The target is a PRC-barrel domain-containing protein from Actinomycetota: MELWNYRPDVYDRNQSLDLVGYHVQATDGKIGSIDEATYEVGESYVIIDTGPWIFGKKVMLPGSVITRIDPQERNVYVSRTKEEIKNAPEFDEGSFKEPDYRQRLGDYYGRFPQTF

The starting design is a helical minibinder of 82 residues: SEEERRRRLRRIAVILIRRAIIVILRRLKKLEEEGGDEEERKKDKRTLNGKLKSLRDVLNNPENYDSDYLEDVIKNIIDFLQ

Predicted structure:
């Protein structure tokens, strides 16, 4: 599965569903609300306002970590724990578009054990 | 009781939040007066404004913060003030 795409069985690109404002649930608790989302193939991610959890900070998650979207409750569920998200390369709203940030974030979230 | 614990933690949090807001506002004023790297100053301003927004949310929306959340808020503010 491509890291920087929403999963086709989770997000239907034909629906034009806007994820801004959705609450984000890690596997072990709420982490914040979506502040910004993108939808381009190969460049799909969300930026989450974490409020007091990571005090004064936002985080970026690649689209493929979203495993479920619930439009009725306005919830998005992700496949990572709060600790994993907190330990990711730090997001900065003024510099996140620089090429090395997405590379570092992709390396971090792309580390999956290969199991047969 | 859990409700008594929550009220106690909220009282502590409010005191710390008010102190932290004063510190944040002073630092924001200093950043406007200082020279130096403009991109670093912009990043620091964004972080401080994010902290300020978060603290104001705790004050304005007390029903959204249970005891465990308030403990996190208190810890984060103490760390900030050190």
């Amino acid at each position: 599965m491509e890291l920087w795409n929403y999963r086709p069985d989770v997000y239907d690109r034909n629906q034009s569903l806007d994820l801004v404002g959705y609450h984000v649930q890690a596997t072990d608790g709420k982490i914040g609300s979506i502040d910004e989302a993108t939808y381009e193939v190969g460049e799909s991610y969300v930026i989450i306002d974490t409020g007091p959890w990571i005090f004064g900070k936002k985080v970026m998650l690649p689209g493929s970590v979203i495993t479920r979207i619930d439009p009725q409750e306005r919830n998005v569920y992700v496949s990572r724990t709060k600790e994993e998200i907190k330990n990711a390369p730090e997001f900065d709203e003024g510099s996140f578009k620089e090429p090395d940030y997405r590379q570092r974030l992709g390396d971090y979230y792309g580390r999956f054990p290969q199991t047969f | 009781s859990e409700e008594e614990r929550r009220r106690r933690l909220r009282r502590i949090a409010v005191i710390l939040i008010r102190r932290a807001i004063i510190v944040i506002l002073r630092r924001l004023k200093k950043l406007e007066e200082e020279g130096g790297d403009e991109e670093e100053r912009k990043k620091d301003k964004r972080t401080l404004n994010g902290k300020l927004k978060s603290l104001r949310d705790v004050l304005n929306n007390p029903e959204n913060y249970d005891s465990d959340y308030l403990e996190d808020v208190i810890k984060n503010i103490i760390d900030f003030l050190q």

The site centres on a target loop running from G51 to K57. It offers the nonpolar rings of P52, W53 and F55, along with backbone groups available for hydrogen bonds, and is bordered by charged residues such as K30, D49, K58 and D92. The binder meets it mainly with helices 2 and 3. All structures and binding effects described here are computed, and none has been measured. Each step modifies the parent, meaning the best design so far.

## Step 1: N76E

N76E, in binder helix 3, is predicted to be harmful. In the parent, N76 hydrogen-bonds to the backbone of target P52 and rests against target F55. An asparagine amide can donate a hydrogen bond to a backbone carbonyl, whereas a charged glutamate cannot, which may explain the loss. The variant has no reliably modelled binding position in which to check this. N76 stays.

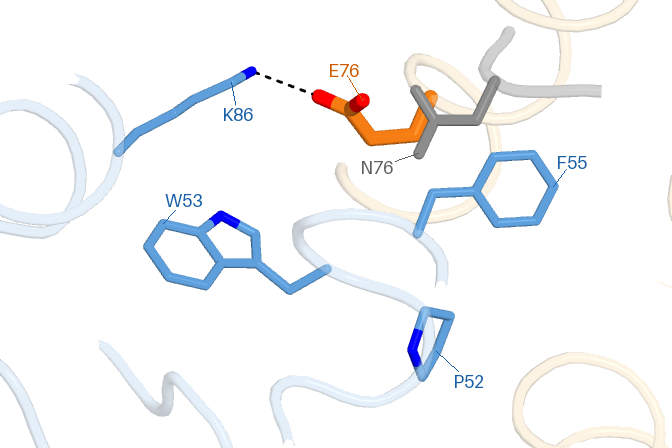
N76E is shown with the old side chain in gray, the new one in orange, and target P52, W53, F55 and K86 in blue. Throughout, dashed lines are the polar contacts of just the one model drawn; the text follows the consensus of the predictions, so the two can differ.

## Step 2: K51W and L55W

Together, K51W and L55W in helix 2 are predicted to be harmful. Both original residues lie against target F55, and K51 also touches target G56 and hydrogen-bonds to the F55 backbone. The tryptophans may be too bulky here, but the variant's placement is uncertain and neither can be blamed individually. Both changes are dropped.

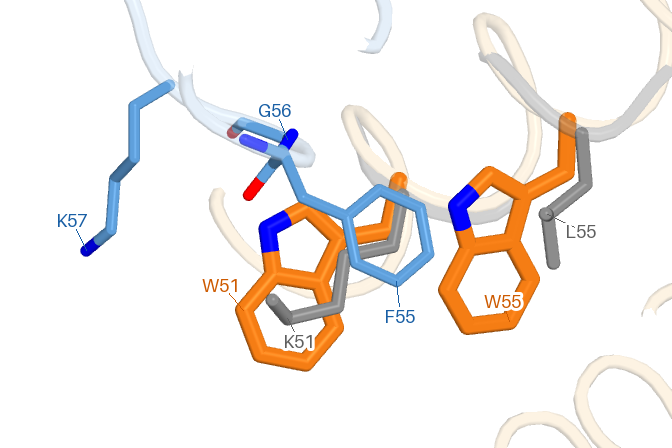
K51W and L55W are laid onto the parent's pose beside target F55, G56 and K57.

## Step 3: R46G

The prediction for R46G, in helix 2, is that it is harmful. Binder R46 forms a salt bridge with target D92. Glycine removes that charge and tends to destabilize helices, so either effect could contribute; no dependable model of the complex emerges. The arginine remains.

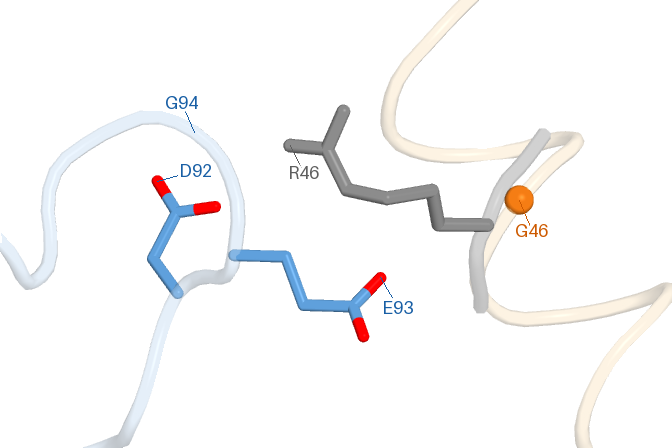
R46G appears with target D92, E93 and G94.

## Step 4: Y69E

Y69E, in helix 3, is predicted to be helpful. The tyrosine has no consistent partner on the target, while the glutamate forms a salt bridge with target K30. Complementing a positive charge at the edge of the site is a plausible source of the gain. This variant becomes the parent.

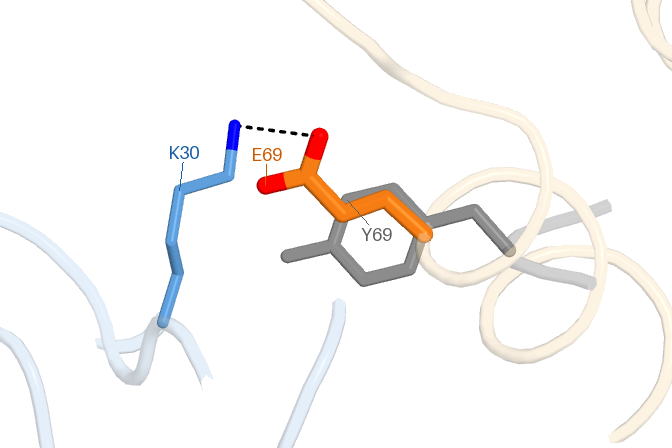
Y69E is shown beside target K30.

## Step 5: L55A

L55A, in helix 2, is predicted to be harmless, with no real gain either. Alanine still contacts target F55, suggesting that leucine's full length is unnecessary. The bridge from binder E69 to target K30 disappears without evident cost, a reason for caution about the explanation in step 4. The parent keeps L55.

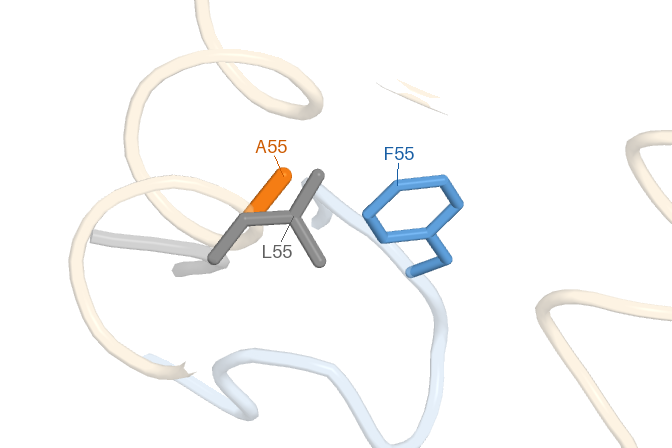
L55A is shown with target F55.

## Step 6: K53R

The helix 2 change K53R is predicted to be neutral. Binder K53 pairs with target D49, whereas arginine instead sits near the positive target K58. Trading attraction for repulsion looks unfavorable, so the contacts do not explain the result. K53 is retained.

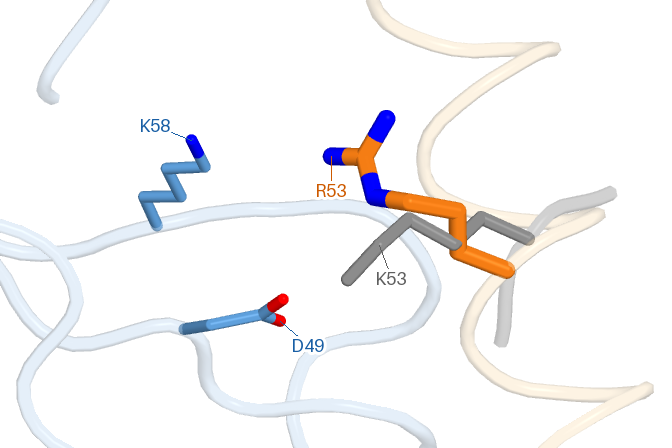
K53R appears with target D49 and K58.

## Step 7: T47D and S54V

Combining T47D and S54V in helix 2 is predicted to be very helpful. At binder position 47, a hydrogen bond to target K57 becomes a salt bridge. At position 54, valine gives up serine's hydrogen bond to the target G51 backbone, but keeps touching G51 and reaches P52. Charge pairing and added nonpolar contact could both contribute, and this step cannot separate them.

Elsewhere, binder E69 and D72 settle against target P52, and binder K43 approaches the like charge of target K57. Binder K51 loses its backbone hydrogen bond to target F55 and its contact with G56. Both changes are carried forward.

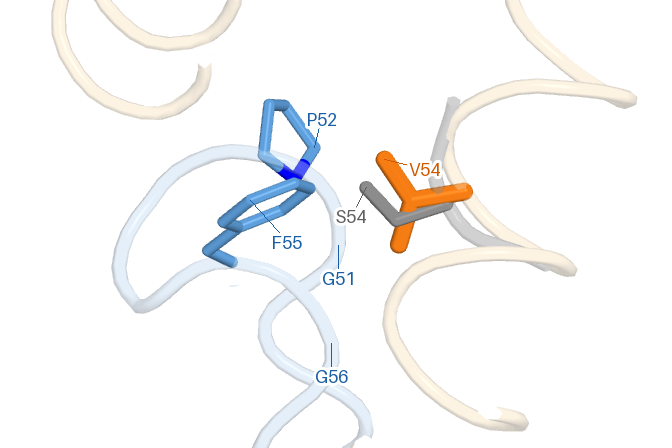
S54V is shown with target G51, P52, F55 and G56.

## Step 8: D68E

D68E, in helix 3, is predicted to make little difference. Aspartate has no persistent target contact, and the longer glutamate reaches target K82 to form a salt bridge. If the pair is exposed, competition from water could leave it worth little. The parent is unchanged.

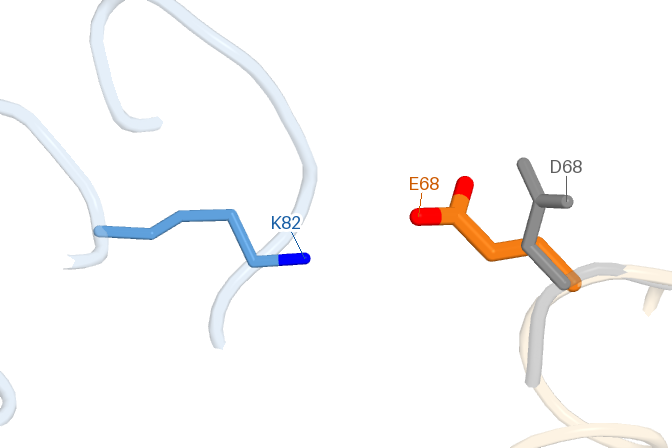
D68E is shown beside target K82.

## Step 9: G50L

G50L, in helix 2, is predicted to be helpful. Glycine only grazes target G56, while leucine lightly brushes target F55, G56 and K58. Target W53 also gains contact with binder D72 and a backbone hydrogen bond from binder N76, although binder V54 loses touch with target P52. Since leucine's own contacts are faint, the benefit may come from these adjustments or from a steadier helix. L50 joins the parent.

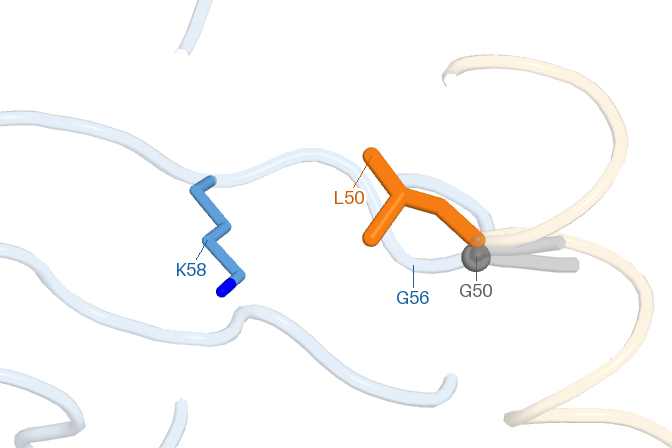
G50L appears with target G56 and K58.

## Step 10: K51L

K51L, in helix 2, is predicted to be very harmful. Both side chains lie against target F55, so that contact does not explain the drop. Among other shifts, binder K53 loses its bridge to target D49 and binder K43 leaves target D92, while binder D72 gains a bridge to target K82. Lysine's charge or flexibility may help maintain the wider arrangement, which would also fit step 2. K51 stays.

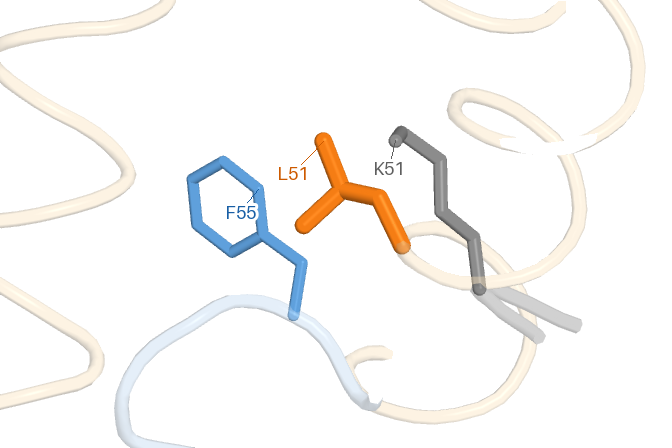
K51L is shown with target F55.

## Step 11: D47S and V54A

The pair D47S and V54A, in helix 2, is predicted to be harmful. Serine replaces the salt bridge to target K57 with a hydrogen bond to the target G56 backbone, also removing a negative charge near target E90 and D92. Alanine contacts target G51, P52 and F55, where valine touches only G51.

Bridges from binder K43 to target E90 and from binder D66 to target K30 also vanish. Lost charge pairing may outweigh the added packing, though neither change is tested alone. The parent keeps D47 and V54.

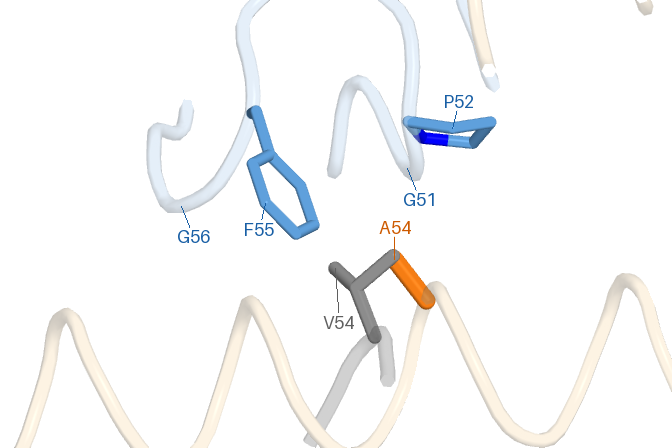
V54A appears with target G51, P52, F55 and G56.

## Step 12: L31V

In helix 1, L31V is predicted to be harmless. Neither residue consistently contacts the target, and both are nonpolar, which fits the lack of effect. The change is not adopted.

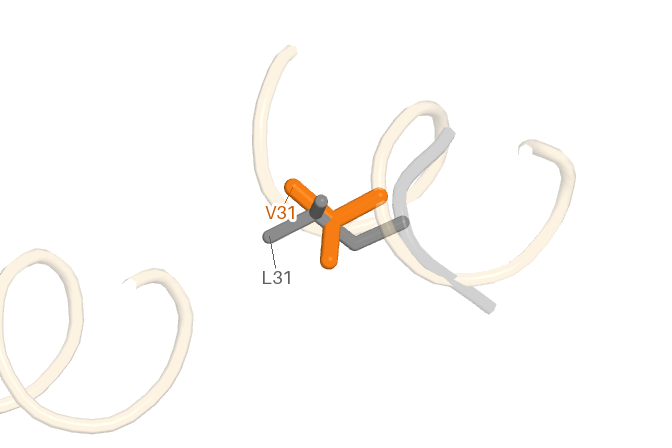
L31V is shown with no target residue close enough to draw.

## Step 13: R10L

A neutral outcome is predicted for R10L, also in helix 1. Neither arginine nor leucine engages the target steadily, so this charge probably matters little to the interface. R10 remains.

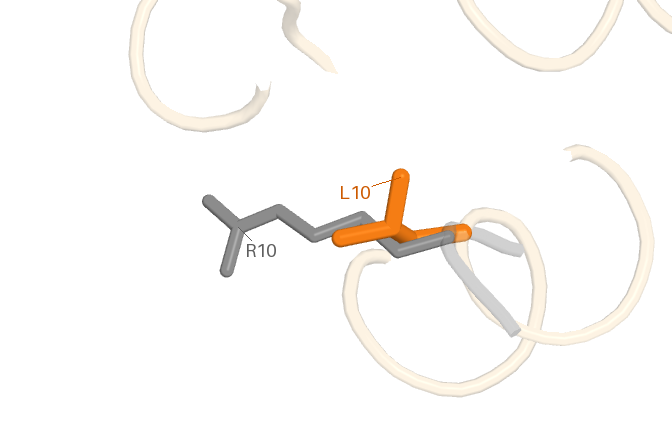
R10L is shown with no target residue within drawing range.

## Step 14: Y65M

Y65M, in the binder loop before helix 3, is predicted to be harmful. Both residues touch target P52, but a flat aromatic ring often fits against proline especially well, and flexible methionine may be a poorer match. Binder K43 also loses its bridge to target E90. The tyrosine is kept.

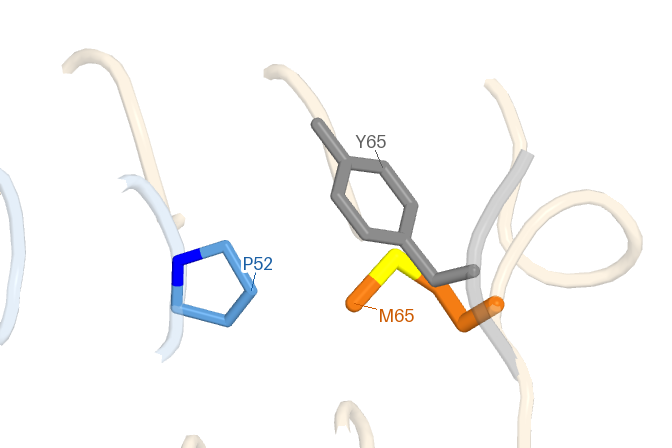
Y65M is shown beside target P52.

## Step 15: N76F

The helix 3 change N76F is predicted to be very harmful. Phenylalanine preserves contact with target F55 but cannot make asparagine's hydrogen bonds to the backbone of target P52 and W53. The bridge from binder K43 to target E90 is lost too, and new packing by binder V54 and V73 does not compensate. Together with step 1, this suggests that the position needs a hydrogen-bond donor. N76 is retained.

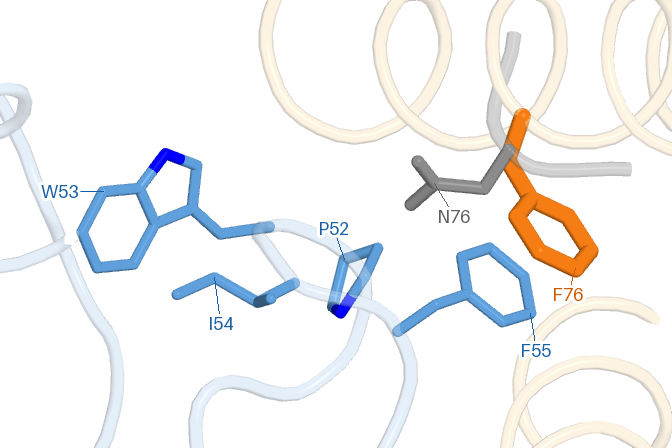
N76F appears with target P52, W53, I54 and F55.

## Step 16: L50F and D66N

Made together, L50F in helix 2 and D66N in the following loop are predicted to be very harmful. Phenylalanine presses against target G56 and K58, which leucine only skims, and neutral asparagine loses the salt bridge to target K30. Crowding, lost attraction or both could be responsible. Neither change is kept.

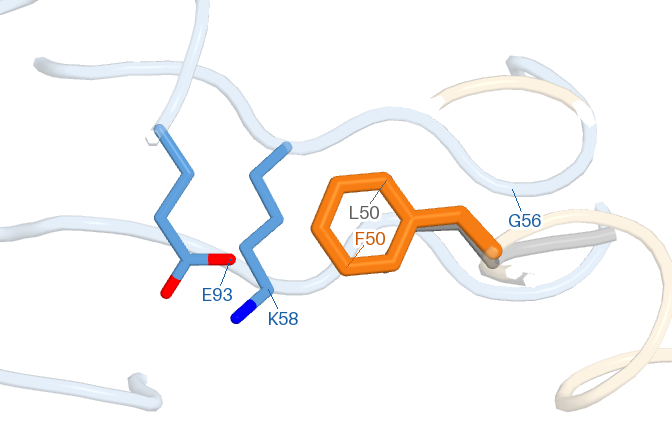
L50F is shown with target G56, K58 and E93.

## The final design

The best design is the one from step 9. It carries T47D, G50L, S54V and Y69E, and is predicted to be far better than the start.

Its sequence is: SEEERRRRLRRIAVILIRRAIIVILRRLKKLEEEGGDEEERKKDKRDLNLKLKVLRDVLNNPENYDSDELEDVIKNIIDFLQ

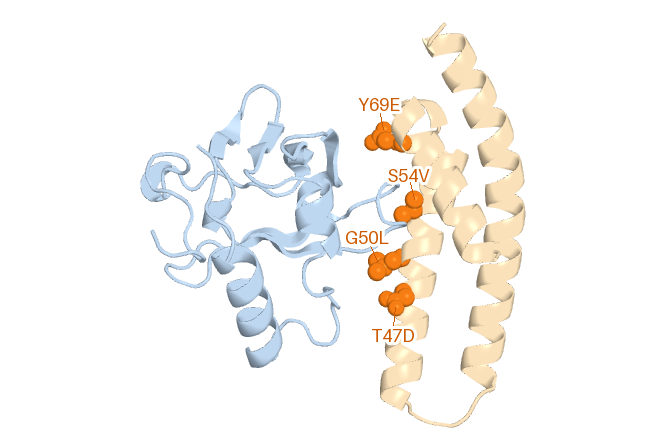
The whole final complex shows the target in pale blue, the binder in pale orange, and side chains that differ from the start as orange spheres.

The predictions favor a binder that surrounds target P52 and F55 with nonpolar surface while hydrogen-bonding to the loop's backbone. On the binder, the clearest preferences are asparagine at 76, lysine at 51 and tyrosine at 65. Binder E69, D72 and V73 also cover target P52, and binder F80 and L55 meet target F55, with alanine tolerated at 55. Leucine is favored over glycine at binder position 50, and valine at 54 is favored in combination with aspartate at 47.

Around that core, the predictions favor complementary charges: binder K43, R46 and K53 face target E90, D92 and D49, while binder D47 and D66 face target K57 and K30. In the final model it is D66 that pairs with K30, although E69 does so when first introduced. An extra salt bridge does not guarantee a gain, and the changes tried in helix 1 offer none. The predictions argue against replacing binder N76 with an acidic or aromatic residue, exchanging K51 for a hydrophobic one, reducing R46 to glycine, or adding bulk beside the target loop while giving up polar contacts.